Researcher: The target is a DUF3168 domain-containing protein from Gammaproteobacteria. The site covers a helix, the loops beyond it and a loop distant in sequence.

Target: MADPSVALQIALYQHLTAALTVPVFDSVPECTPYPYVVIDSEIASNASPLSGKKREDRLLYLSVWSDYQGQTEVKRINAEIAEAMDGIKLPLSTGRSVAVRVLRTSSNREPDGRTYMGAVTLRIITQH

Starting antibody Fv: VH: QVQLQESGPGLVKPSQTLSLTCSFSGFSFSDSPIFLGWIRQPSGKGLEWLAYIAALDVKVYNPSLKSRLTISKDTSKNQVSLKITSVTAADTAVYFCARLDNRIIAYWGQGTLVTVSS VL: DIQMTQSTSSLSASVGDRVTITCRASQRIGGYLAWYQQKPGKAVKLLIYYAKMLQSGVPSRFSGSGSGTDYTLTISSLQQEDFATYFCQQYLSSSITFGQGTKLEIK

Folding the sequences together gives this model.
């Protein structure tokens, strides 16, 4: 079975686009207005047994971007992501998602004083 | 070249089920973030979104019509279908197939007229 | 649901006129707004996305503006081929919605 990294990216995009009240991007087009969510980066670590199917422990980083004055919008969107993702079964076109967990959320005011960034870290275990 | 072509019954009697099919080509649906869906326009009126679907069977329905709508796909035939149950004269419209990229519709079919009449 | 209102259902104008079509959202949509052109017998055409970005192949006489809840489509010098119906659409929500349309007619 092929590595599921690309299949996971597409599955996250499709699921979150349907579930969230704000737009979701893999790559943000120039001049995109706030708010939005970005599927940012992935770190995959080998968790395979010596024999049998390959297993990987993946950290998926999502970012939330807003220009609403204050932290309430990014915190609300963080919570939407957490509710949409934690503990779900996420079908993949190749490979299998074994577990999906929300590890952490955070929110910060950016240095420009006008932009707020939320962050959600997912742990996803895949098998292929 | 992206192409979307609607196929429908033309005429449907009240209380029956309206079935529509969109045949598409010129892009990959199965391994992509694309959604395909349906929008309708009653004569002389505005546009109303009905439903859209992604290749992994993720579906979004217009909440006001959700109980009457079923969207489905057949990726081996490059087709997306819509069923509307219990139709009335209010369902008379031109029905458009649409491709959605980031919830924007850059590609529309030509539309197919469906008339609900006894 | 986010309601989109185009308060003017029809507009009369002459070739060469500057025309402005308005669209109002029932809540802030953050600039997630598109404009479409519909002519009889032709496929619907995307004109503007992100409230102000011209789609490829759209003449520069078309422009979009607005923020928050109020948005406009402007045609700077109306041409014969611009007589059509224009719709706005919000796409902030996964439940996308359209304005009722504004028909632009020859005066």
């Amino acid at each position: 079975m092929a590595d599921p990294s690309v299949a996971l990216q597409i599955a996250l995009y499709q699921h979150l686009t349907a579930a969230l009240t704000v737009p979701v991007f893999d790559s943000v087009p120039e001049c995109t207005p706030y708010p939005y969510v970005v599927i940012d980066s992935e770190i995959a670590s080998n968790a395979s047994p010596l024999s049998g199917k390959k297993r990987e422990d993946r950290l998926l980083y999502l970012s939330v971007w807003s220009d609403y004055q204050g932290q309430t919008e990014v915190k609300r969107i963080n919570a939407e992501i957490a509710e949409a993702m934690d503990g779900i079964k996420l079908p993949l076109s190749t490979g299998r998602s074994v577990a999906v967990r929300v590890l952490r959320t955070s929110s910060n005011r950016e240095p420009d004083g006008r932009t707020y960034m939320g962050a959600v870290t997912l742990r996803i275990i895949t098998q292929h | 070249q992206v192409q979307l072509q609607e196929s429908g019954p033309g005429l449907v009697k009240p209380s029956q089920t309206l079935s529509l099919t969109c045949s598409f080509s010129g892009f990959s649906f199965s391994d992509s973030p694309i959604f395909l869906g349906w929008i309708r326009q009653p004569s002389g009126k505005g546009l109303e979104w009905l439903a859209y679907i992604a290749a992994l069977d993720v579906k979004v329905y217009n909440p006001s019509l959700k109980s009457r709508l079923t969207i489905s796909k057949d990726t081996s035939k490059n087709q997306v279908s819509l069923k509307i149950t219990s139709v009335t004269a209010a369902d008379t419209a031109v029905y458009f197939c649409a491709r959605l990229d980031n919830r924007i519709i850059a590609y529309w079919g030509q539309g197919t007229l469906v008339t609900v009449s006894s | 649901d986010i309601q989109m209102t185009q308060s003017t259902s029809s507009l009369s104008a002459s070739v060469g006129d500057r025309v402005t079509i308005t669209c109002r959202a029932s809540q802030r949509i953050g600039g997630y707004l598109a404009w479409y052109q519909q002519k009889p017998g032709k496929a619907v055409k995307l004109l503007i996305y992100y409230a102000k970005m011209l789609q490829s192949g759209v003449p520069s006489r078309f422009s979009g503006s607005g923020s928050g809840t109020d948005y406009t489509l402007t045609i700077s010098s109306l041409q014969q081929e611009d007589f059509a119906t224009y719709f706005c659409q919000q796409y902030l929500s996964s439940s996308i919605t359209f304005g009722q349309g504004t028909k632009l007619e020859i005066k």

Modeller: All structures and binding effects here are computed, not measured. Numbering is sequential along each chain. Antibody residues carry VH or VL; unprefixed residues are the target's.

Researcher: Would one anticipate VH S32A, in CDR-H1, to bind less well than the starting design?

Modeller: No, comparable binding is anticipated. A backbone hydrogen bond to Gln14 gives way to packing against Ile10 and Tyr13, apparently an even trade. The starting design remains the incumbent.

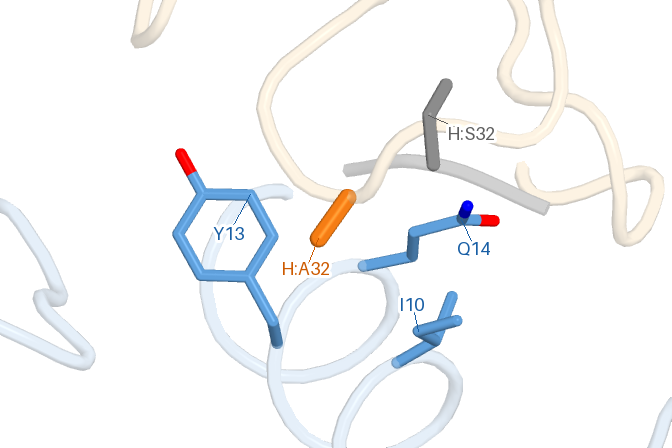
VH S32A beside Ile10, Tyr13 and Gln14, with the old side chain gray, the new one orange and target residues blue. In every panel, a dashed line is a polar contact in that particular model; the description keeps to bonds found in a majority of the models.

Researcher: How does VL G31A, in CDR-L1, affect the thermodynamic favourability of binding?

Modeller: It is predicted to be about the same. Glycine grazes Pro33 and alanine rests against it, but one added methyl seems to count for little. The mutation is dropped.

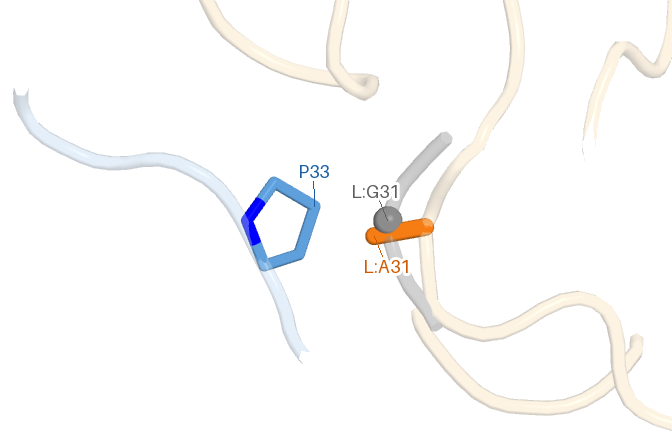
VL G31A beside Pro33.

Researcher: Can I order VH P33T without worrying about losing binding?

Modeller: Yes, binding is predicted to improve, making this the incumbent. Threonine lies against Tyr13 as proline does, while nearby VH Asp31 gains a hydrogen bond to Ser93 and VH Arg103 settles against Thr17. Removing proline's ring may let CDR-H1 fit better.

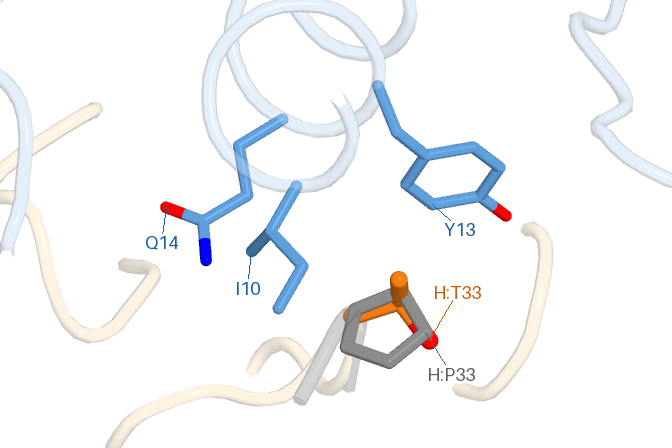
VH P33T beside Ile10, Tyr13 and Gln14.

Researcher: Could VH A54F, in CDR-H2, give a tighter hold?

Modeller: No, a looser hold is expected, so alanine stays. Phenylalanine keeps the Gln14 contact and reaches Thr17, but VH Phe35 loses both, and the bond from VH Asp31 to Ser93 disappears. The new ring probably crowds its neighbour off the helix.

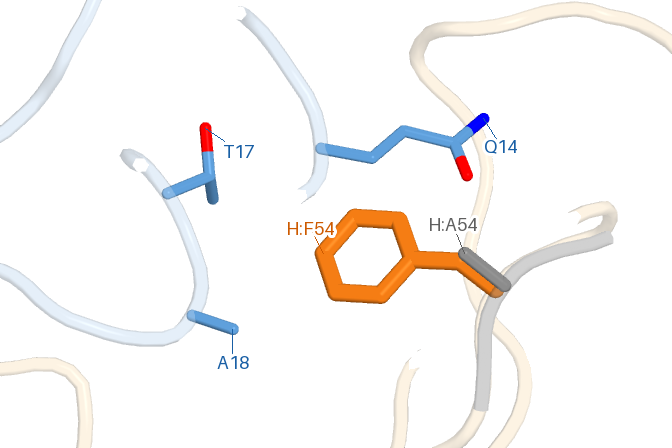
VH A54F beside Gln14, Thr17 and Ala18.

Researcher: Does VH R103L, in CDR-H3, compromise recognition?

Modeller: No, predicted recognition is essentially unaffected. Leucine keeps the packing against Thr17 but cannot make arginine's hydrogen bonds to the backbones of Thr17, Leu20 and Val22. Perhaps those bonds only just repay the cost of stripping water from a charged group. The incumbent stands.

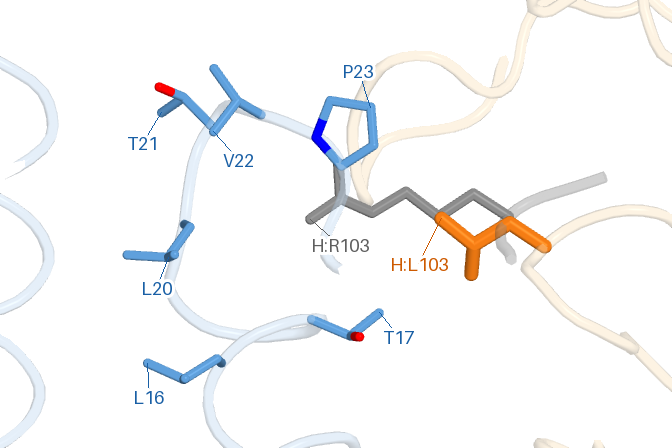
VH R103L beside Thr17, Leu20, Val22 and their neighbours.

Researcher: Would one anticipate weaker binding from VL S94P, in CDR-L3?

Modeller: No, one would anticipate better binding, and the mutation is kept. Serine's hydrogen bond to the Ala18 backbone goes, but proline contacts both Ala18 and Leu20. A rigid, nonpolar ring plausibly suits this hydrophobic patch at the helix's end.

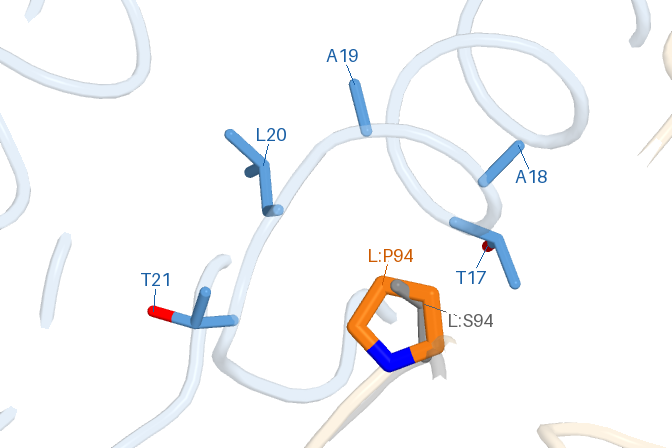
VL S94P beside the stretch from Thr17 to Thr21.

Researcher: What does VL G30S do to the favourability of binding?

Modeller: It goes up in the prediction, so serine is carried forward. Glycine only brushes Pro33 and Tyr34, and serine adds an equally faint touch on Pro35. These contacts hardly explain the gain; a less flexible CDR-L1 might.

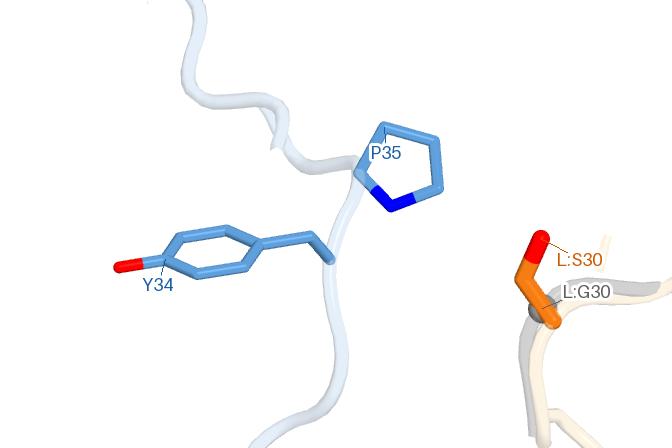
VL G30S beside Tyr34 and Pro35.

Researcher: Can I order VL Y91A without risking binding?

Modeller: Yes, binding is expected to improve, and this becomes the incumbent. Both side chains merely skim Pro23, and VH Arg103 loses its packing against Thr17. The contacts do not explain why removing the ring helps.

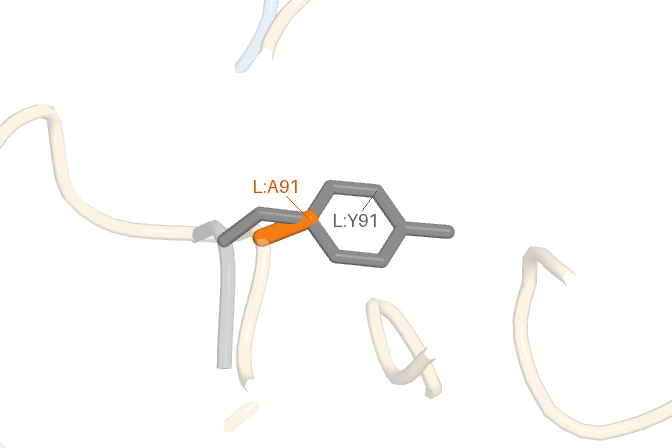
VL Y91A, with no target residue close enough to be drawn.

Researcher: Could VL S30R tighten the hold?

Modeller: No, the modelled hold stays similar, and serine remains. Arginine replaces glancing contacts with packing against Pro35 and salt bridges to Asp67 and Glu73. Desolvating the charges and immobilising a long side chain may cancel that attraction.

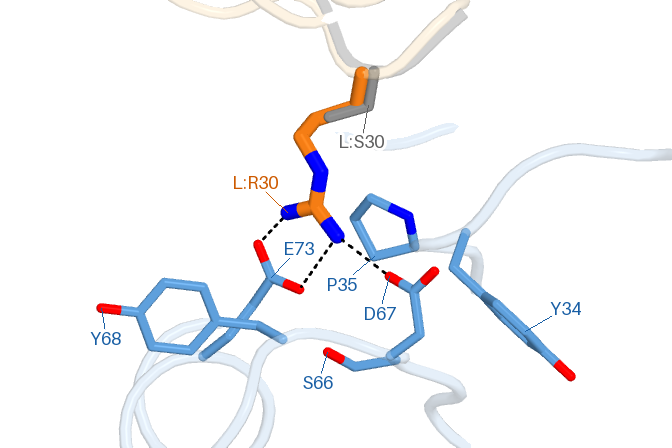
VL S30R beside Pro35, Asp67, Glu73 and their neighbours.

Researcher: Does VL P94Y compromise recognition?

Modeller: No, computed recognition is much the same. Tyrosine retains Ala18 and Leu20, adds Ala19 and forms a backbone-to-backbone hydrogen bond with Leu20. The extra contacts may only compensate for losing proline's rigidity, and the incumbent keeps proline.

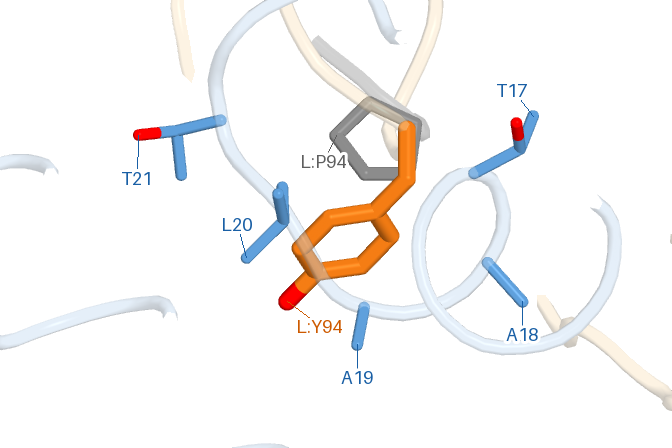
VL P94Y beside the stretch from Thr17 to Thr21.

Researcher: Would one anticipate VL Y50I, in CDR-L2, to bind less well than the incumbent?

Modeller: No, comparable binding is anticipated. Tyrosine covers Thr32 and Pro33, whereas isoleucine meets only Pro33, suggesting that nonpolar contact with that proline is enough. This round leaves the incumbent unchanged.

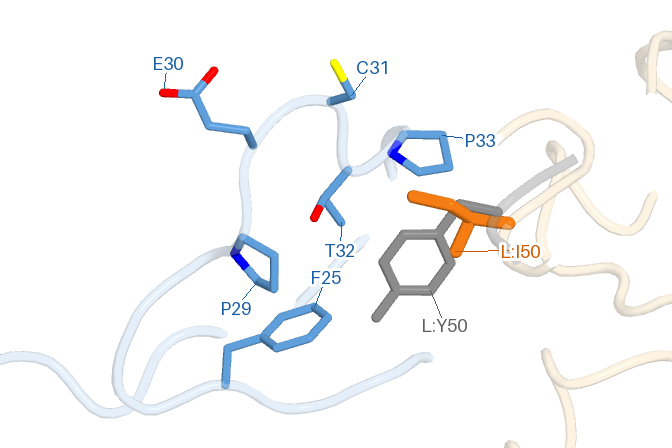
VL Y50I beside Phe25 and the stretch from Pro29 to Pro33.

Researcher: How is the favourability of binding affected by VH A54M?

Modeller: It is predicted to go down, so the mutation is discarded. Methionine keeps Gln14 and adds Ala18, but VH Phe35 leaves Gln14, and both VH Asp31 and VH Leu56 lose Ser93. Even flexible bulk appears to displace the neighbours.

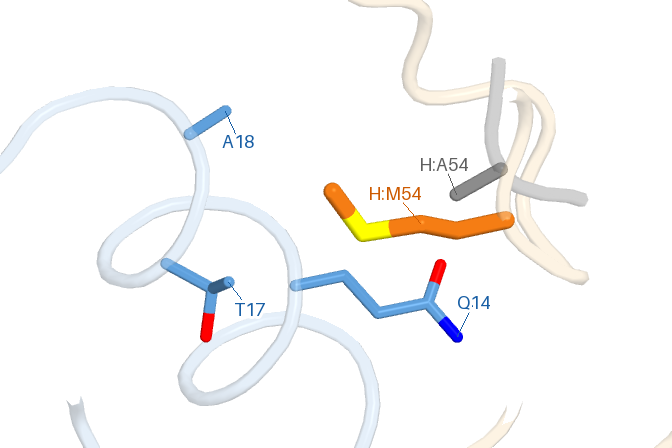
VH A54M beside Gln14, Thr17 and Ala18.

Researcher: Can I order VH A54N without worrying about binding?

Modeller: No, predicted binding drops sharply, and alanine stays. Asparagine gives up the Gln14 packing and finds no lasting partner, while the same neighbouring contacts vanish as with methionine. A larger, polar group probably disturbs this snug spot and offers nothing back.

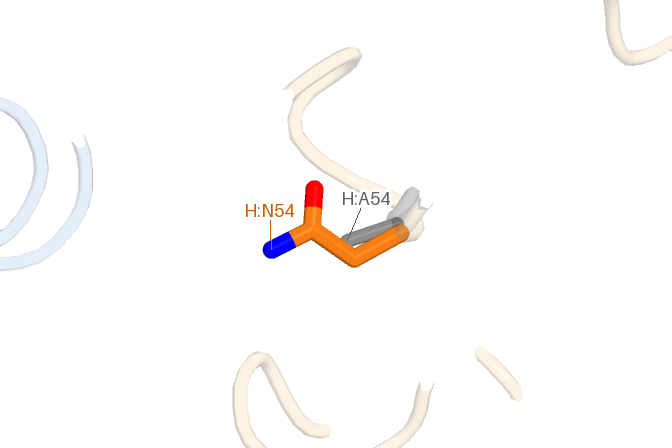
VH A54N, with the old binder laid onto the new pose and no target residue close enough to be drawn.

Researcher: Could VH A55T give a tighter hold?

Modeller: No, a similar hold is expected, so the incumbent stands. Threonine turns a marginal touch on Gln14 into a hydrogen bond, which may simply replace one with water.

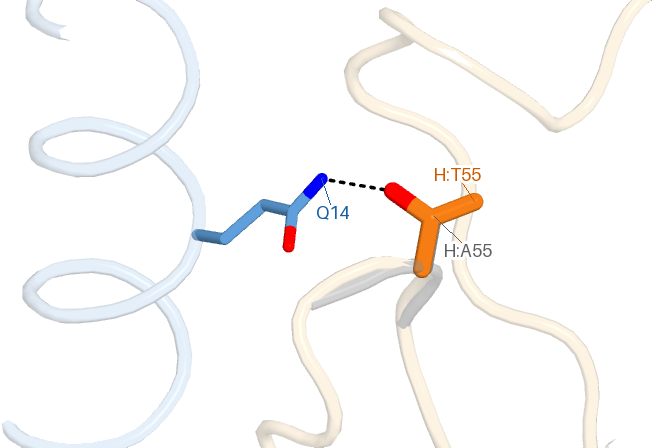
VH A55T beside Gln14.

Researcher: Does VH F35H compromise recognition?

Modeller: Yes, recognition is predicted to suffer, so phenylalanine is retained. Histidine keeps Thr17 but loses Gln14. Its smaller, more polar ring probably covers the helix less well.

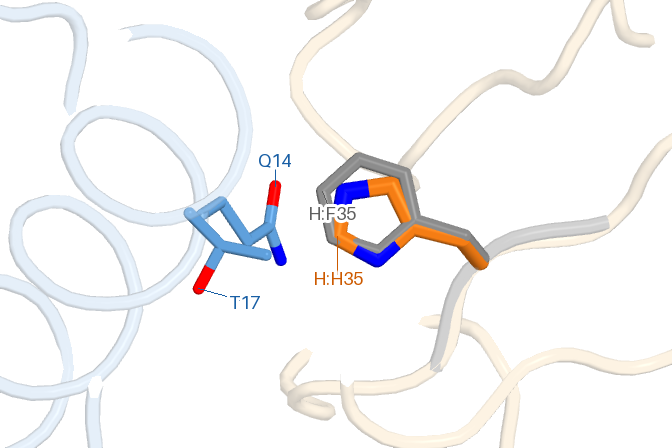
VH F35H beside Gln14 and Thr17.

Researcher: Would one anticipate weaker binding from VL L92I?

Modeller: No, one would anticipate similar binding. Leucine sits against Val22, whereas isoleucine only skirts Leu20 through Pro23, so that packing seems to contribute little. Leucine stays.

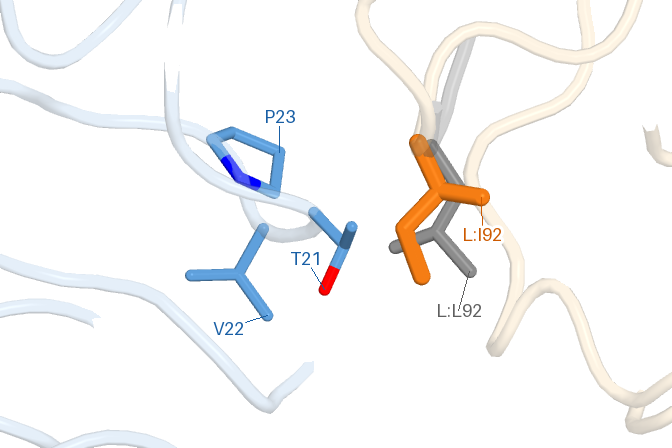
VL L92I beside Thr21, Val22 and Pro23.

Researcher: Which design is best overall?

Modeller: The one with VH P33T and VL G30S/Y91A/S94P. It is predicted to bind far better than the start, with a confidently modelled interface.

Final design: VH: QVQLQESGPGLVKPSQTLSLTCSFSGFSFSDSTIFLGWIRQPSGKGLEWLAYIAALDVKVYNPSLKSRLTISKDTSKNQVSLKITSVTAADTAVYFCARLDNRIIAYWGQGTLVTVSS VL: DIQMTQSTSSLSASVGDRVTITCRASQRISGYLAWYQQKPGKAVKLLIYYAKMLQSGVPSRFSGSGSGTDYTLTISSLQQEDFATYFCQQALSPSITFGQGTKLEIK

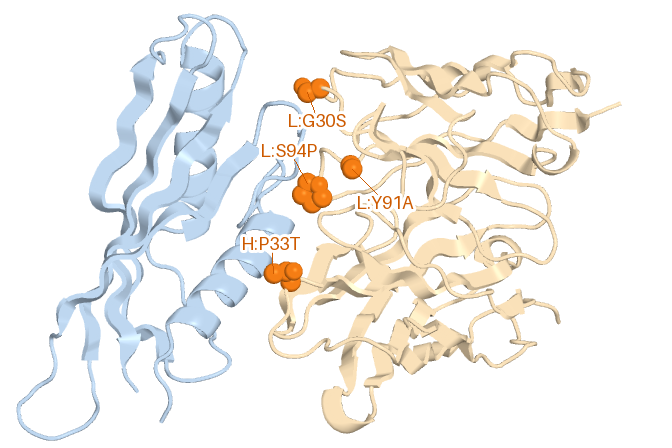
The final complex, with the target pale blue, the binder pale orange and side chains that differ from the start as orange spheres.

Researcher: What does this target want from a binder?

Modeller: The predictions favour a close fit around Gln14, made by VH Phe35, VH Ala54, VH Leu56 and VH Val58. They prefer a nonpolar ring at VH 35 and a very small side chain at VH 54; every mutation that weakens predicted binding separates VH 35 from Gln14. Nearby, they favour threonine over proline at VH 33, against Tyr13.

Along the loops, they favour VL Pro94 against Ala18 and Leu20, with tyrosine comparable, along with serine over glycine at VL 30 and alanine over tyrosine at VL 91. VL Tyr32 nestles among Pro23, Pro33 and Pro35 and bonds to the target's backbone, though no round tests it.

Added salt bridges from VL 30 or a hydrogen bond from VH 55 bring no predicted gain. Above all, the predictions argue against bulk or polarity at VH 54, where the neighbours' contacts are easily lost.